Interface mutations in a nanobody against a LysR family regulator

The starting design was a 118-residue nanobody directed at a LysR family transcriptional regulator from Enterobacteriaceae, possibly a single domain of that protein. All structures and binding effects were predicted from modelled interfaces, and none was measured.

Target sequence: MIDWNDYNYFALIADEGSYSQAALRAGVSKSVLSRRMAALEERLGVRLIQRTTRRLALTAAGEQFAVECRALVAQGERARAVVMAAQGKPTGNAARQRAGIYG

Starting design: QVQLVESGGGLVQAGGSLRLSCVVSGSISGLNVMGWYRQAPGKQRELVAAIFSSGFALYVDSVKGRFTISKDNAKKTVYLQMNSLKPEDTADYFCNLQIFGYEYEDVWGQGTQVTVSS

Co-folded model of the target and the binder:
């Protein structure tokens, strides 16, 4: 099963280009993030992230998957921003700097 | 409320084909991911294929080249065309829908049995 958190984590990895920075934004350890992405690749039967570079790089499949992950996350952020604005709560960058937009 | 109803399962000889259908009832607000999962007796439920709102599709390696996921947005239906079926494809097949709206929704159908005889 693809967990909704994995879409968010992968989008952060793609945006940051760094496990360390993505983990910081997600509010999890780098080891947790790395294990979740390895498990995701195993479940999909496809390599998304190149293994042997000093810099994080995506495979061709990873680039396509990142496009979809970003779209899903952006949709969730927009939907929650509408409700949070109606409640007088902060939206945008502050919401994006935390792990998981659905909790 | 959103509900999923699968159909198209049955008994088929190895090498045969089946087409599964999953009809969505209710409103879908937002981007979504639709998928087919399967569960054989005594095993965990595993992904078979997923299709995104854009039409981008993913397949697990064991079904690539044999199975095709597709959708008809007008009919609110997702399909799984299963060709060159093998006994190891025998399982309960479940439709899944993930909706990324105001609230995240993760909806499952009740499943349809596929049995592939040798």
């Amino acid at each position: 099963m693809i967990d909704w958190n994995d879409y968010n984590y992968f989008a952060l990895i793609a945006d940051e280009g760094s496990y360390s920075q993505a983990a910081l934004r997600a509010g999890v350890s780098k080891s947790v993030l790395s294990r979740r992405m390895a498990a995701l690749e195993e479940r999909l039967g496809v390599r998304l992230i190149q293994r042997t570079t000093r810099r994080l790089a995506l495979t061709a499949a990873g680039e396509q998957f990142a496009v979809e992950c970003r779209a899903l996350v952006a949709q969730g952020e927009r939907a929650r921003a509408v409700v949070m604005a109606a409640q007088g709560k902060p939206t945008g960058n502050a919401a994006r700097q935390r792990a998981g937009i659905y909790g | 409320q959103v509900q999923l109803v699968e159909s198209g399962g049955g008994l088929v000889q190895a090498g045969g084909s089946l087409r599964l259908s999953c009809v969505v009832s209710g409103s879908i607000s937002g981007l979504n991911v639709m998928g087919w999962y399967r569960q054989a007796p005594g095993k965990q439920r595993e992904l078979v294929a997923a299709i995104f709102s854009s039409g981008f599709a993913l397949y697990v390696d064991s079904v690539k080249g044999r199975f095709t996921i597709s959708k008809d947005n007008a009919k609110k239906t997702v399909y799984l065309q299963m060709n060159s079926l093998k006994p190891e494809d025998t399982a309960d097949y479940f439709c899944n829908l993930q909706i990324f709206g105001y609230e995240y929704e993760d909806v499952w159908g009740q499943g349809t049995q596929v049995t592939v005889s040798s």

Numbering ran sequentially along each chain, without an antibody scheme. The nanobody sat on a largely helical surface, with Leu31 and Val33 of CDR1 against target Leu72. In CDR2, Phe52, Phe56 and Leu58 lay around target Phe65, and Ser54 hydrogen-bonded to target Glu68. CDR3 covered target Trp4 and Tyr7, while the framework met the target's N-terminus. Each step mutated the best nanobody so far, called the parent sequence.

Step 1. Asparagine 32 to serine, phenylalanine 56 to lysine, leucine 58 to valine and glycine 101 to phenylalanine presumably made the binder far inferior to the parent sequence. No reliable pose emerged. Phe56 had rested on target Gln64 and Glu68, and Leu58 on target Leu44 and Phe65, so losing a ring and shortening its neighbour may have thinned the CDR2 packing.

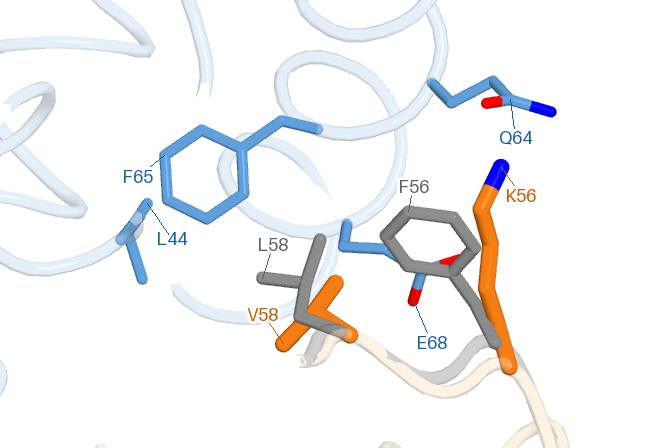
Phenylalanine 56 to lysine and leucine 58 to valine on the parent pose near target Leu44, Gln64, Phe65 and Glu68, with old side chains gray, new ones orange and target residues blue. Dashes in these pictures mark polar contacts in a single prediction; only those that persist from model to model count as bonds in the text.

Step 2. With phenylalanine 52 to tyrosine, glycine 101 to aspartate and aspartate 106 to glycine, predicted binding strength seemed much lower than for the parent sequence. The model could not place the variant with confidence. Phe52 had lain among target Tyr7, Phe65, Glu68 and Leu72, a mostly nonpolar pocket where a hydroxyl might be costly to bury.

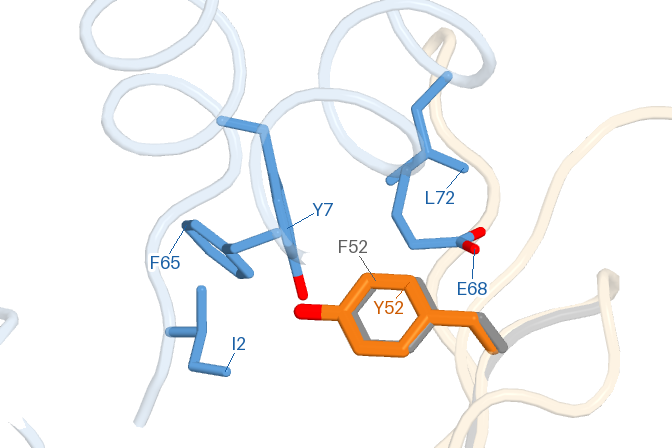
Phenylalanine 52 to tyrosine on the parent pose, among target Tyr7, Phe65, Glu68 and Leu72.

Step 3. Leucine 31 to isoleucine, glutamine 98 to glutamate and tyrosine 102 to glutamate brought a predicted loss in complex formation, with no dependable pose. Gln98 had hydrogen-bonded to target Tyr7 and the backbone of target Ile2. Glutamate kept its shape but traded a hydrogen-bond donor for a charge, plausibly a poor exchange there.

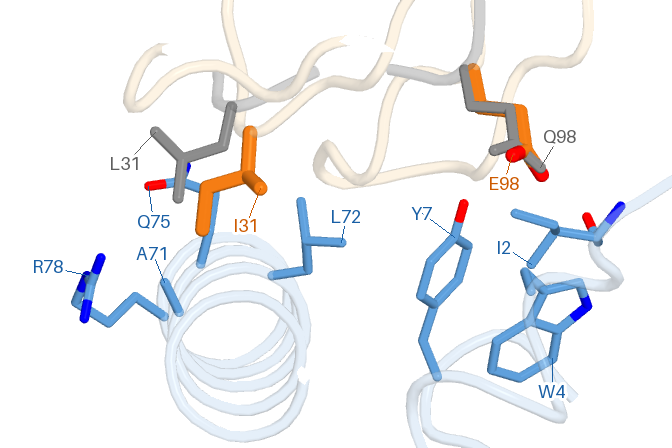
Leucine 31 to isoleucine and glutamine 98 to glutamate on the parent pose, near target Ile2, Tyr7, Leu72 and Gln75.

Step 4. When serine 53 to asparagine, glutamine 98 to glutamate and glutamate 103 to glycine were combined, the modelled interaction suffered badly. Placement was again uncertain. Binder Ser53 had made no steady contact and Glu103 had only grazed the target, so suspicion fell again on the acid at 98.

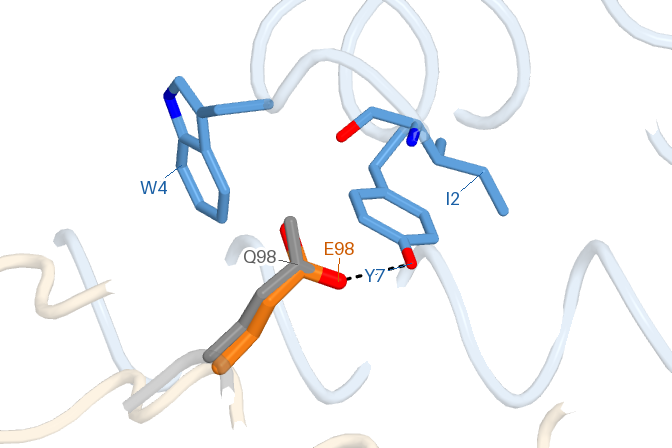
Glutamine 98 to glutamate beside target Ile2, Trp4 and Tyr7.

Step 5. The next variant carried phenylalanine 52 to histidine, serine 54 to tyrosine, phenylalanine 100 to leucine and tyrosine 104 to isoleucine. Its predicted affinity was sharply lowered, and its position was unresolved. Histidine made the ring at 52 polar, while tyrosine was probably too long to reproduce the bond from Ser54 to target Glu68.

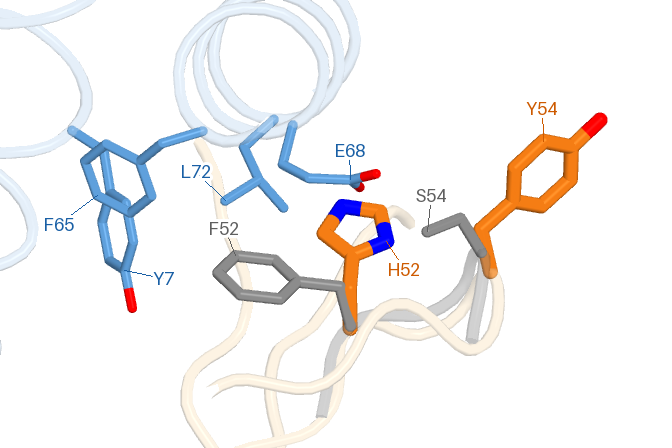
Serine 54 to tyrosine and phenylalanine 52 to histidine on the parent pose, near target Tyr7, Phe65, Glu68 and Leu72.

Step 6. Phenylalanine 52 to leucine, phenylalanine 56 to leucine and phenylalanine 100 to tryptophan greatly reduced computed affinity. No convincing complex formed. The leucines removed two flat CDR2 faces, and tryptophan may have crowded the spot where Phe100 had met target Trp4, Tyr7 and Leu72.

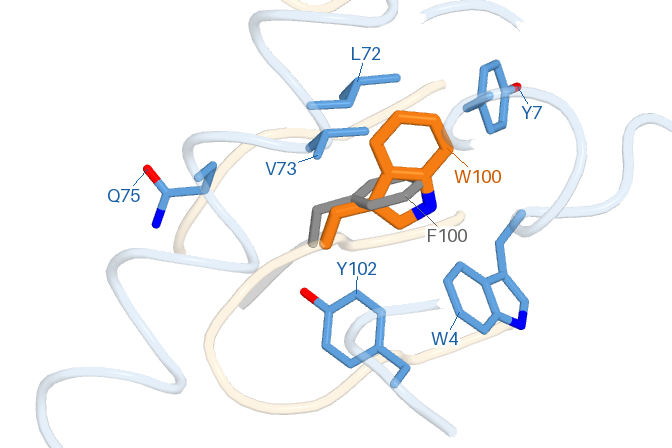
Phenylalanine 100 to tryptophan on the parent pose, near target Trp4, Tyr7 and Leu72.

Step 7. Serine 53 to glutamate, phenylalanine 56 to tyrosine, glutamine 98 to leucine and tyrosine 104 to arginine made the binder superior to the parent sequence in predicted binding. Tyr56 kept target Gln64 and Glu68 and added Phe65. Leu98 gave up two hydrogen bonds to pack on target Trp4 and Tyr7, suggesting that these rings suited a nonpolar partner. Arg104 stayed on target Trp4 and hydrogen-bonded to target Asn8, despite the like charge of target Arg80 nearby. Glu53 made no steady contact.

Elsewhere, binder Gly101 lost its backbone bond to the target's Tyr102, but framework Val60, Asp61 and Lys64 gained contacts with target Arg43 and Leu44. No single mutation could be credited, and all four were carried forward as the parent sequence.

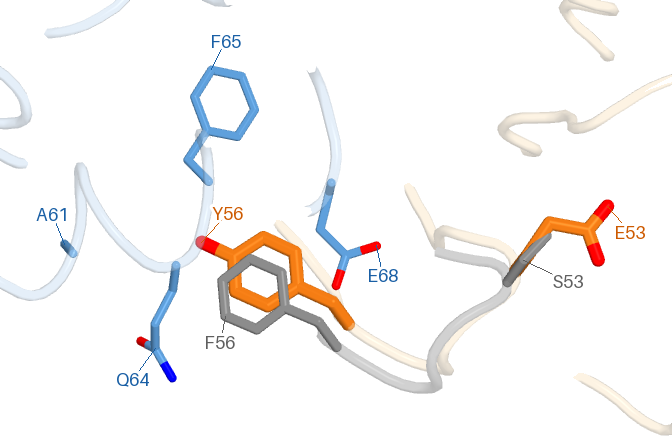
Phenylalanine 56 to tyrosine and serine 53 to glutamate, with target Ala61, Gln64, Phe65 and Glu68.

Step 8. For glycine 30 to threonine, tyrosine 56 to methionine, isoleucine 99 to valine and phenylalanine 100 to methionine, modelled binding seemed far weaker than for the new parent sequence. No trustworthy pose was found. Binder Gly30 and Ile99 had been marginal contacts, so the likelier cause was replacing two packed rings with flexible chains.

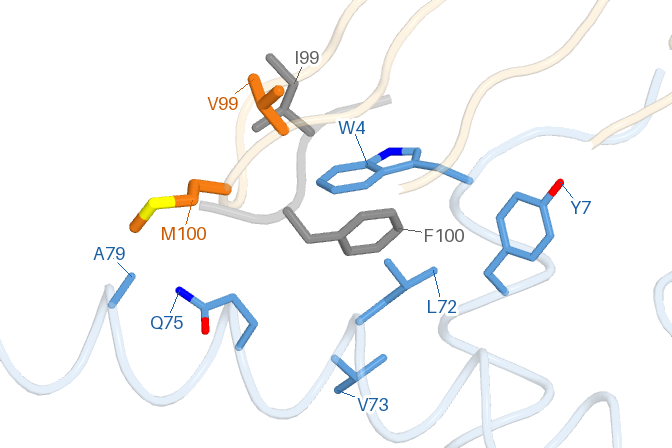
Phenylalanine 100 to methionine and isoleucine 99 to valine on the parent pose, near target Trp4, Tyr7 and Leu72.

Step 9. Tyrosine 56 to methionine, leucine 98 to aspartate and phenylalanine 100 to alanine produced a large predicted loss in complex formation. The variant found no clear seat. Aspartate put a charge where Leu98 had covered target Trp4 and Tyr7, which fitted the glutamate results, although the ring at 56 was also gone.

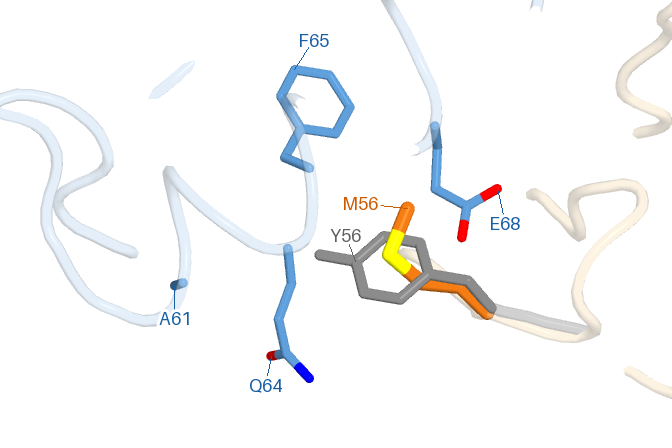
Tyrosine 56 to methionine on the parent pose, near target Gln64, Phe65 and Glu68.

Step 10. After tyrosine 56 to phenylalanine, glutamate 103 to arginine and arginine 104 to tyrosine, the computed interaction suffered heavily, leaving the pose in doubt. Tyrosine at 104 probably could not keep the arginine's bond to target Asn8. However, two mutations merely restored starting residues and binder Glu103 had made no steady contact, so the contacts hardly explained a loss this large.

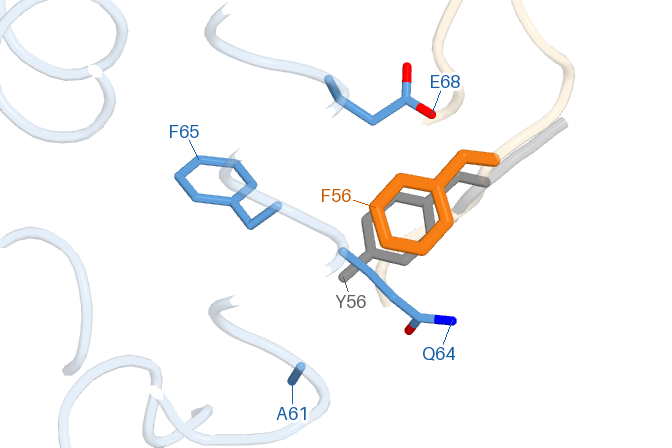
Tyrosine 56 to phenylalanine beside target Gln64, Phe65 and Glu68.

Step 11. This step combined serine 29 to asparagine, alanine 50 to glycine and tyrosine 56 to serine. Predicted affinity fell steeply, and no firm placement resulted. Binder Ser29 and Ala50 had offered little contact, whereas serine at 56 was probably too small to span target Gln64, Phe65 and Glu68.

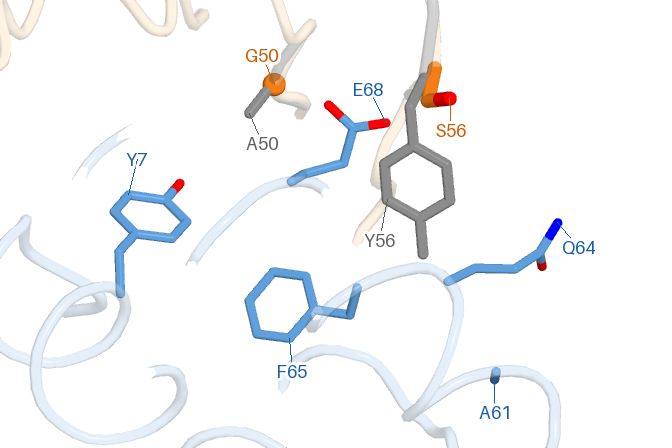
Tyrosine 56 to serine and alanine 50 to glycine on the parent pose, near target Tyr7, Gln64, Phe65 and Glu68.

Step 12. Asparagine 32 to tyrosine, leucine 58 to glycine, tyrosine 102 to phenylalanine and arginine 104 to lysine lowered expected affinity by a wide margin. The complex was poorly defined. The two CDR3 mutations were chemically mild, but glycine removed the side chain that had covered target Leu44 and Phe65, possibly leaving a cavity.

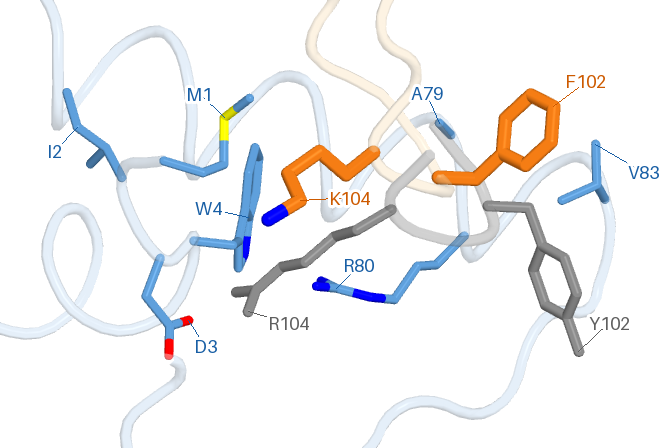
Tyrosine 102 to phenylalanine and arginine 104 to lysine, near target Trp4, Arg80 and Val83.

Step 13. Leucine 31 to tyrosine, tyrosine 102 to histidine and arginine 104 to tryptophan presumably left the binder much poorer than the parent sequence. The prediction settled on no pose. Leu31 had fitted against target Ala71, Leu72 and Gln75, and Arg104 against target Trp4 and Asn8. Bulky rings may have been awkward at either site.

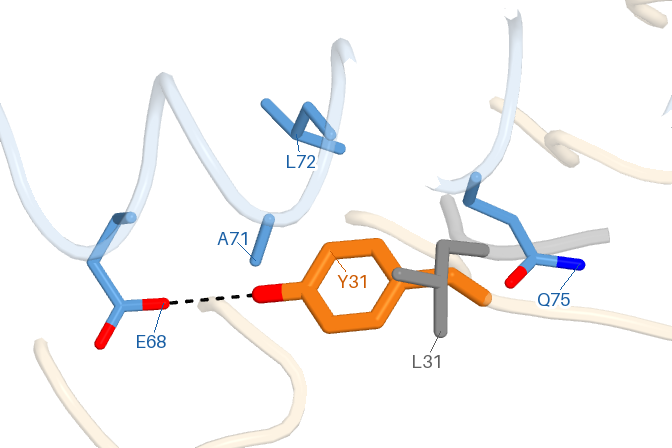
Leucine 31 to tyrosine beside target Ala71, Leu72 and Gln75.

Step 14. With leucine 31 to proline, leucine 58 to isoleucine and phenylalanine 100 to glycine, predicted binding strength seemed higher than for the parent sequence. Ile58 preserved the packing on target Leu44 and Phe65. Pro31 kept only target Leu72, Gly100 merely brushed target Trp4 and Leu72, and binder Phe52 lost its contact with that leucine.

This sparser packing did not explain the gain. Proline may have stiffened CDR1, or glycine may have relieved strain in CDR3, but neither was tested alone. All three mutations entered the parent sequence.

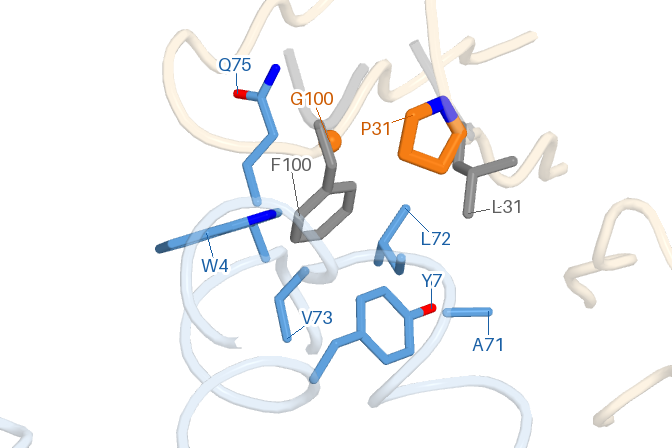
Phenylalanine 100 to glycine and leucine 31 to proline, with target Trp4, Tyr7, Ala71, Leu72 and Gln75.

Step 15. Phenylalanine 52 to lysine, glycine 100 to isoleucine and tyrosine 102 to arginine caused a major predicted loss against this parent sequence, with no credible pose. Lysine might have paired with target Glu68, but it removed the ring that had packed on target Tyr7 and Phe65. Isoleucine also returned bulk to position 100.

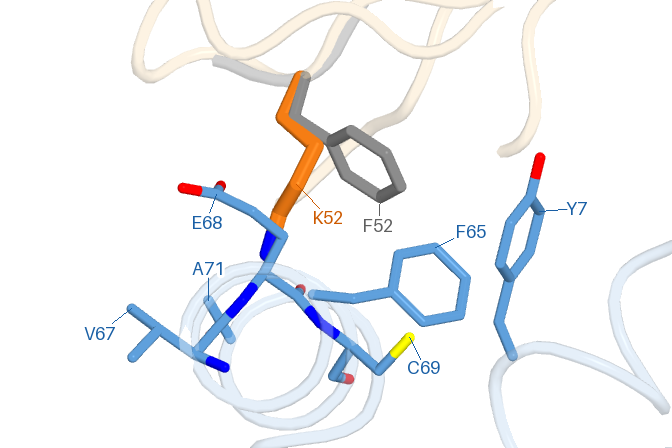
Phenylalanine 52 to lysine on the parent pose, near target Tyr7, Phe65 and Glu68.

Step 16. Under proline 31 to methionine, isoleucine 58 to tyrosine, tyrosine 102 to asparagine and arginine 104 to proline, the modelled interaction deteriorated severely. The binder's orientation remained unclear. Tyrosine may have overfilled the space Ile58 had occupied beside target Leu44 and Phe65, and proline could have bent CDR3 where Arg104 had met target Trp4.

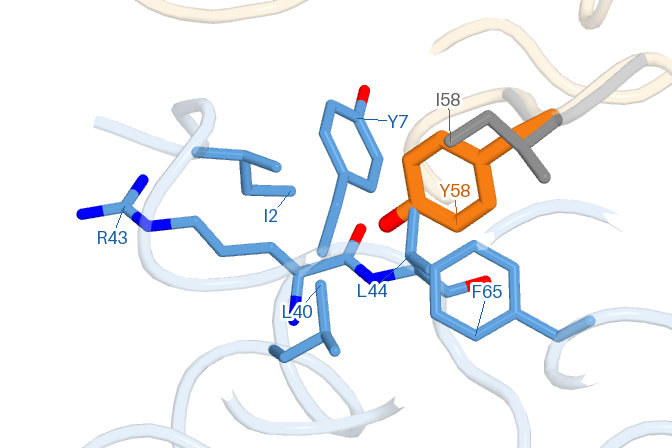
Isoleucine 58 to tyrosine on the parent pose, near target Arg43, Leu44 and Phe65.

Step 17. Another variant combined proline 31 to asparagine, serine 54 to asparagine, tyrosine 56 to histidine and tyrosine 59 to arginine. Its computed affinity was much reduced, and it could not be docked reliably. Asparagine at 31 offered a polar group to target Leu72, while the mutations at 54 and 56 may have disturbed the hydrogen bond and packing at target Glu68.

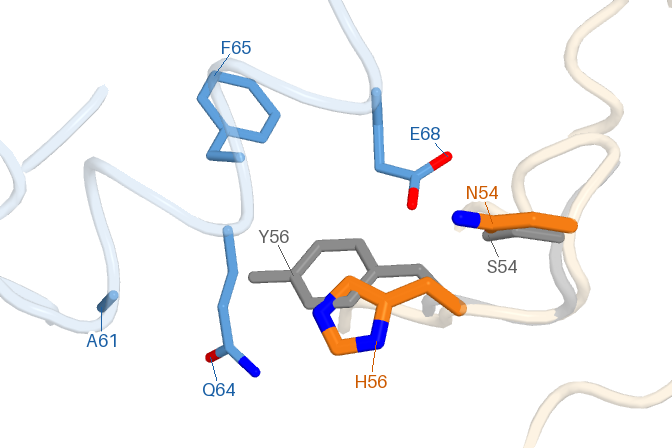
Tyrosine 56 to histidine and serine 54 to asparagine on the parent pose, near target Gln64, Phe65 and Glu68.

Step 18. Tyrosine 56 to threonine, tyrosine 59 to glycine, leucine 98 to tyrosine and tyrosine 102 to proline lowered predicted affinity substantially. The pose shifted. Thr56 hydrogen-bonded to target Glu68 but lost Gln64 and Phe65, and Tyr98 kept target Trp4 but lost Tyr7. The new bond, and a contact between Pro102 and target Gly76, apparently did not repay the lost packing.

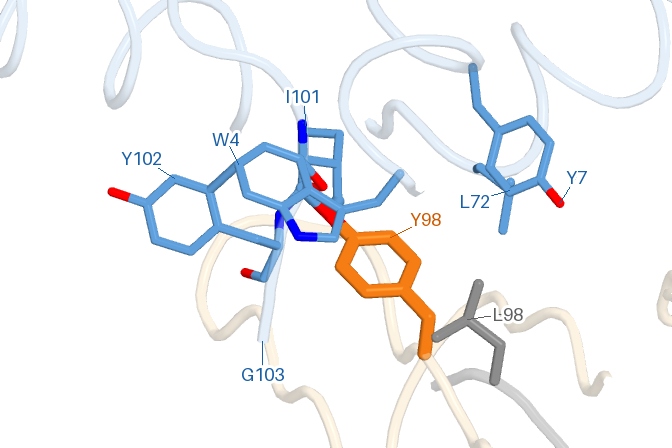
Leucine 98 to tyrosine near target Trp4, Tyr7 and Leu72.

Step 19. Tyrosine 56 to phenylalanine, glycine 100 to phenylalanine and tyrosine 102 to proline left the binder far below the parent sequence in predicted binding. Phe56 kept the tyrosine's partners, Phe100 packed on target Trp4 and Leu72, and Pro102 met target Ala79 and Val83 and made a backbone hydrogen bond to target Arg80. Yet the pose moved and binder Pro31 lost target Leu72, so the added CDR3 contacts may have come at the expense of the overall fit.

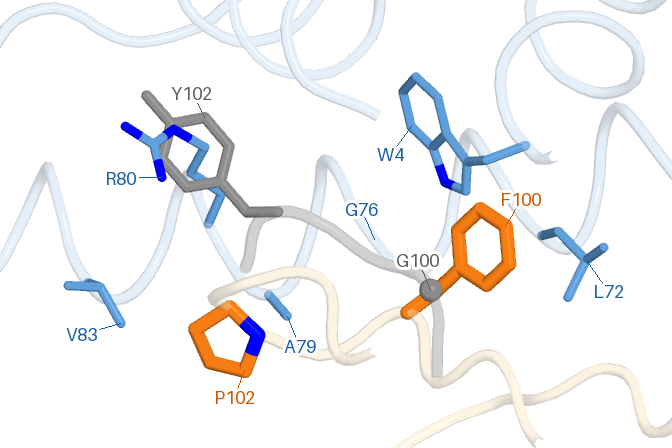
Tyrosine 102 to proline and glycine 100 to phenylalanine, with the parent laid onto the new pose near target Trp4, Leu72, Arg80 and Val83.

The best design came from step 14 and retained the mutations of step 7. Its predicted binding was far better than that of the start, with moderate confidence in the interface.

Final design: QVQLVESGGGLVQAGGSLRLSCVVSGSISGPNVMGWYRQAPGKQRELVAAIFESGYAIYVDSVKGRFTISKDNAKKTVYLQMNSLKPEDTADYFCNLLIGGYEREDVWGQGTQVTVSS

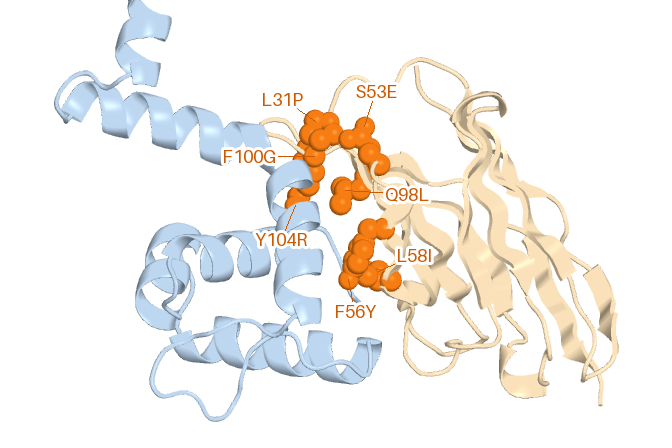
The whole final complex, with the target pale blue, the binder pale orange and side chains differing from the start as orange spheres.

Because mutations always came in groups, preferences at single positions remained inferences. The predictions favored a CDR2 core around target Phe65 and Glu68: phenylalanine at binder position 52, a small hydrogen-bonding serine at 54, tyrosine at 56, and leucine or isoleucine at 58. Target Trp4 and Tyr7 were best served by leucine at 98, with arginine at 104 beside the tryptophan and glycine at 100. Compact, nonpolar Pro31 and Val33 covered target Leu72. The framework held the edges, with Tyr37, Arg45 and Leu47 at target Met1 and Ile2, and Val60, Asp61 and Lys64 at target Arg43 to Gly45.

The predictions argued against replacing Phe52 or Ser54, using small or non-aromatic residues at 56, shrinking or enlarging the side chain at 58, placing an acid at 98, and adding CDR3 contacts at the cost of moving the pose.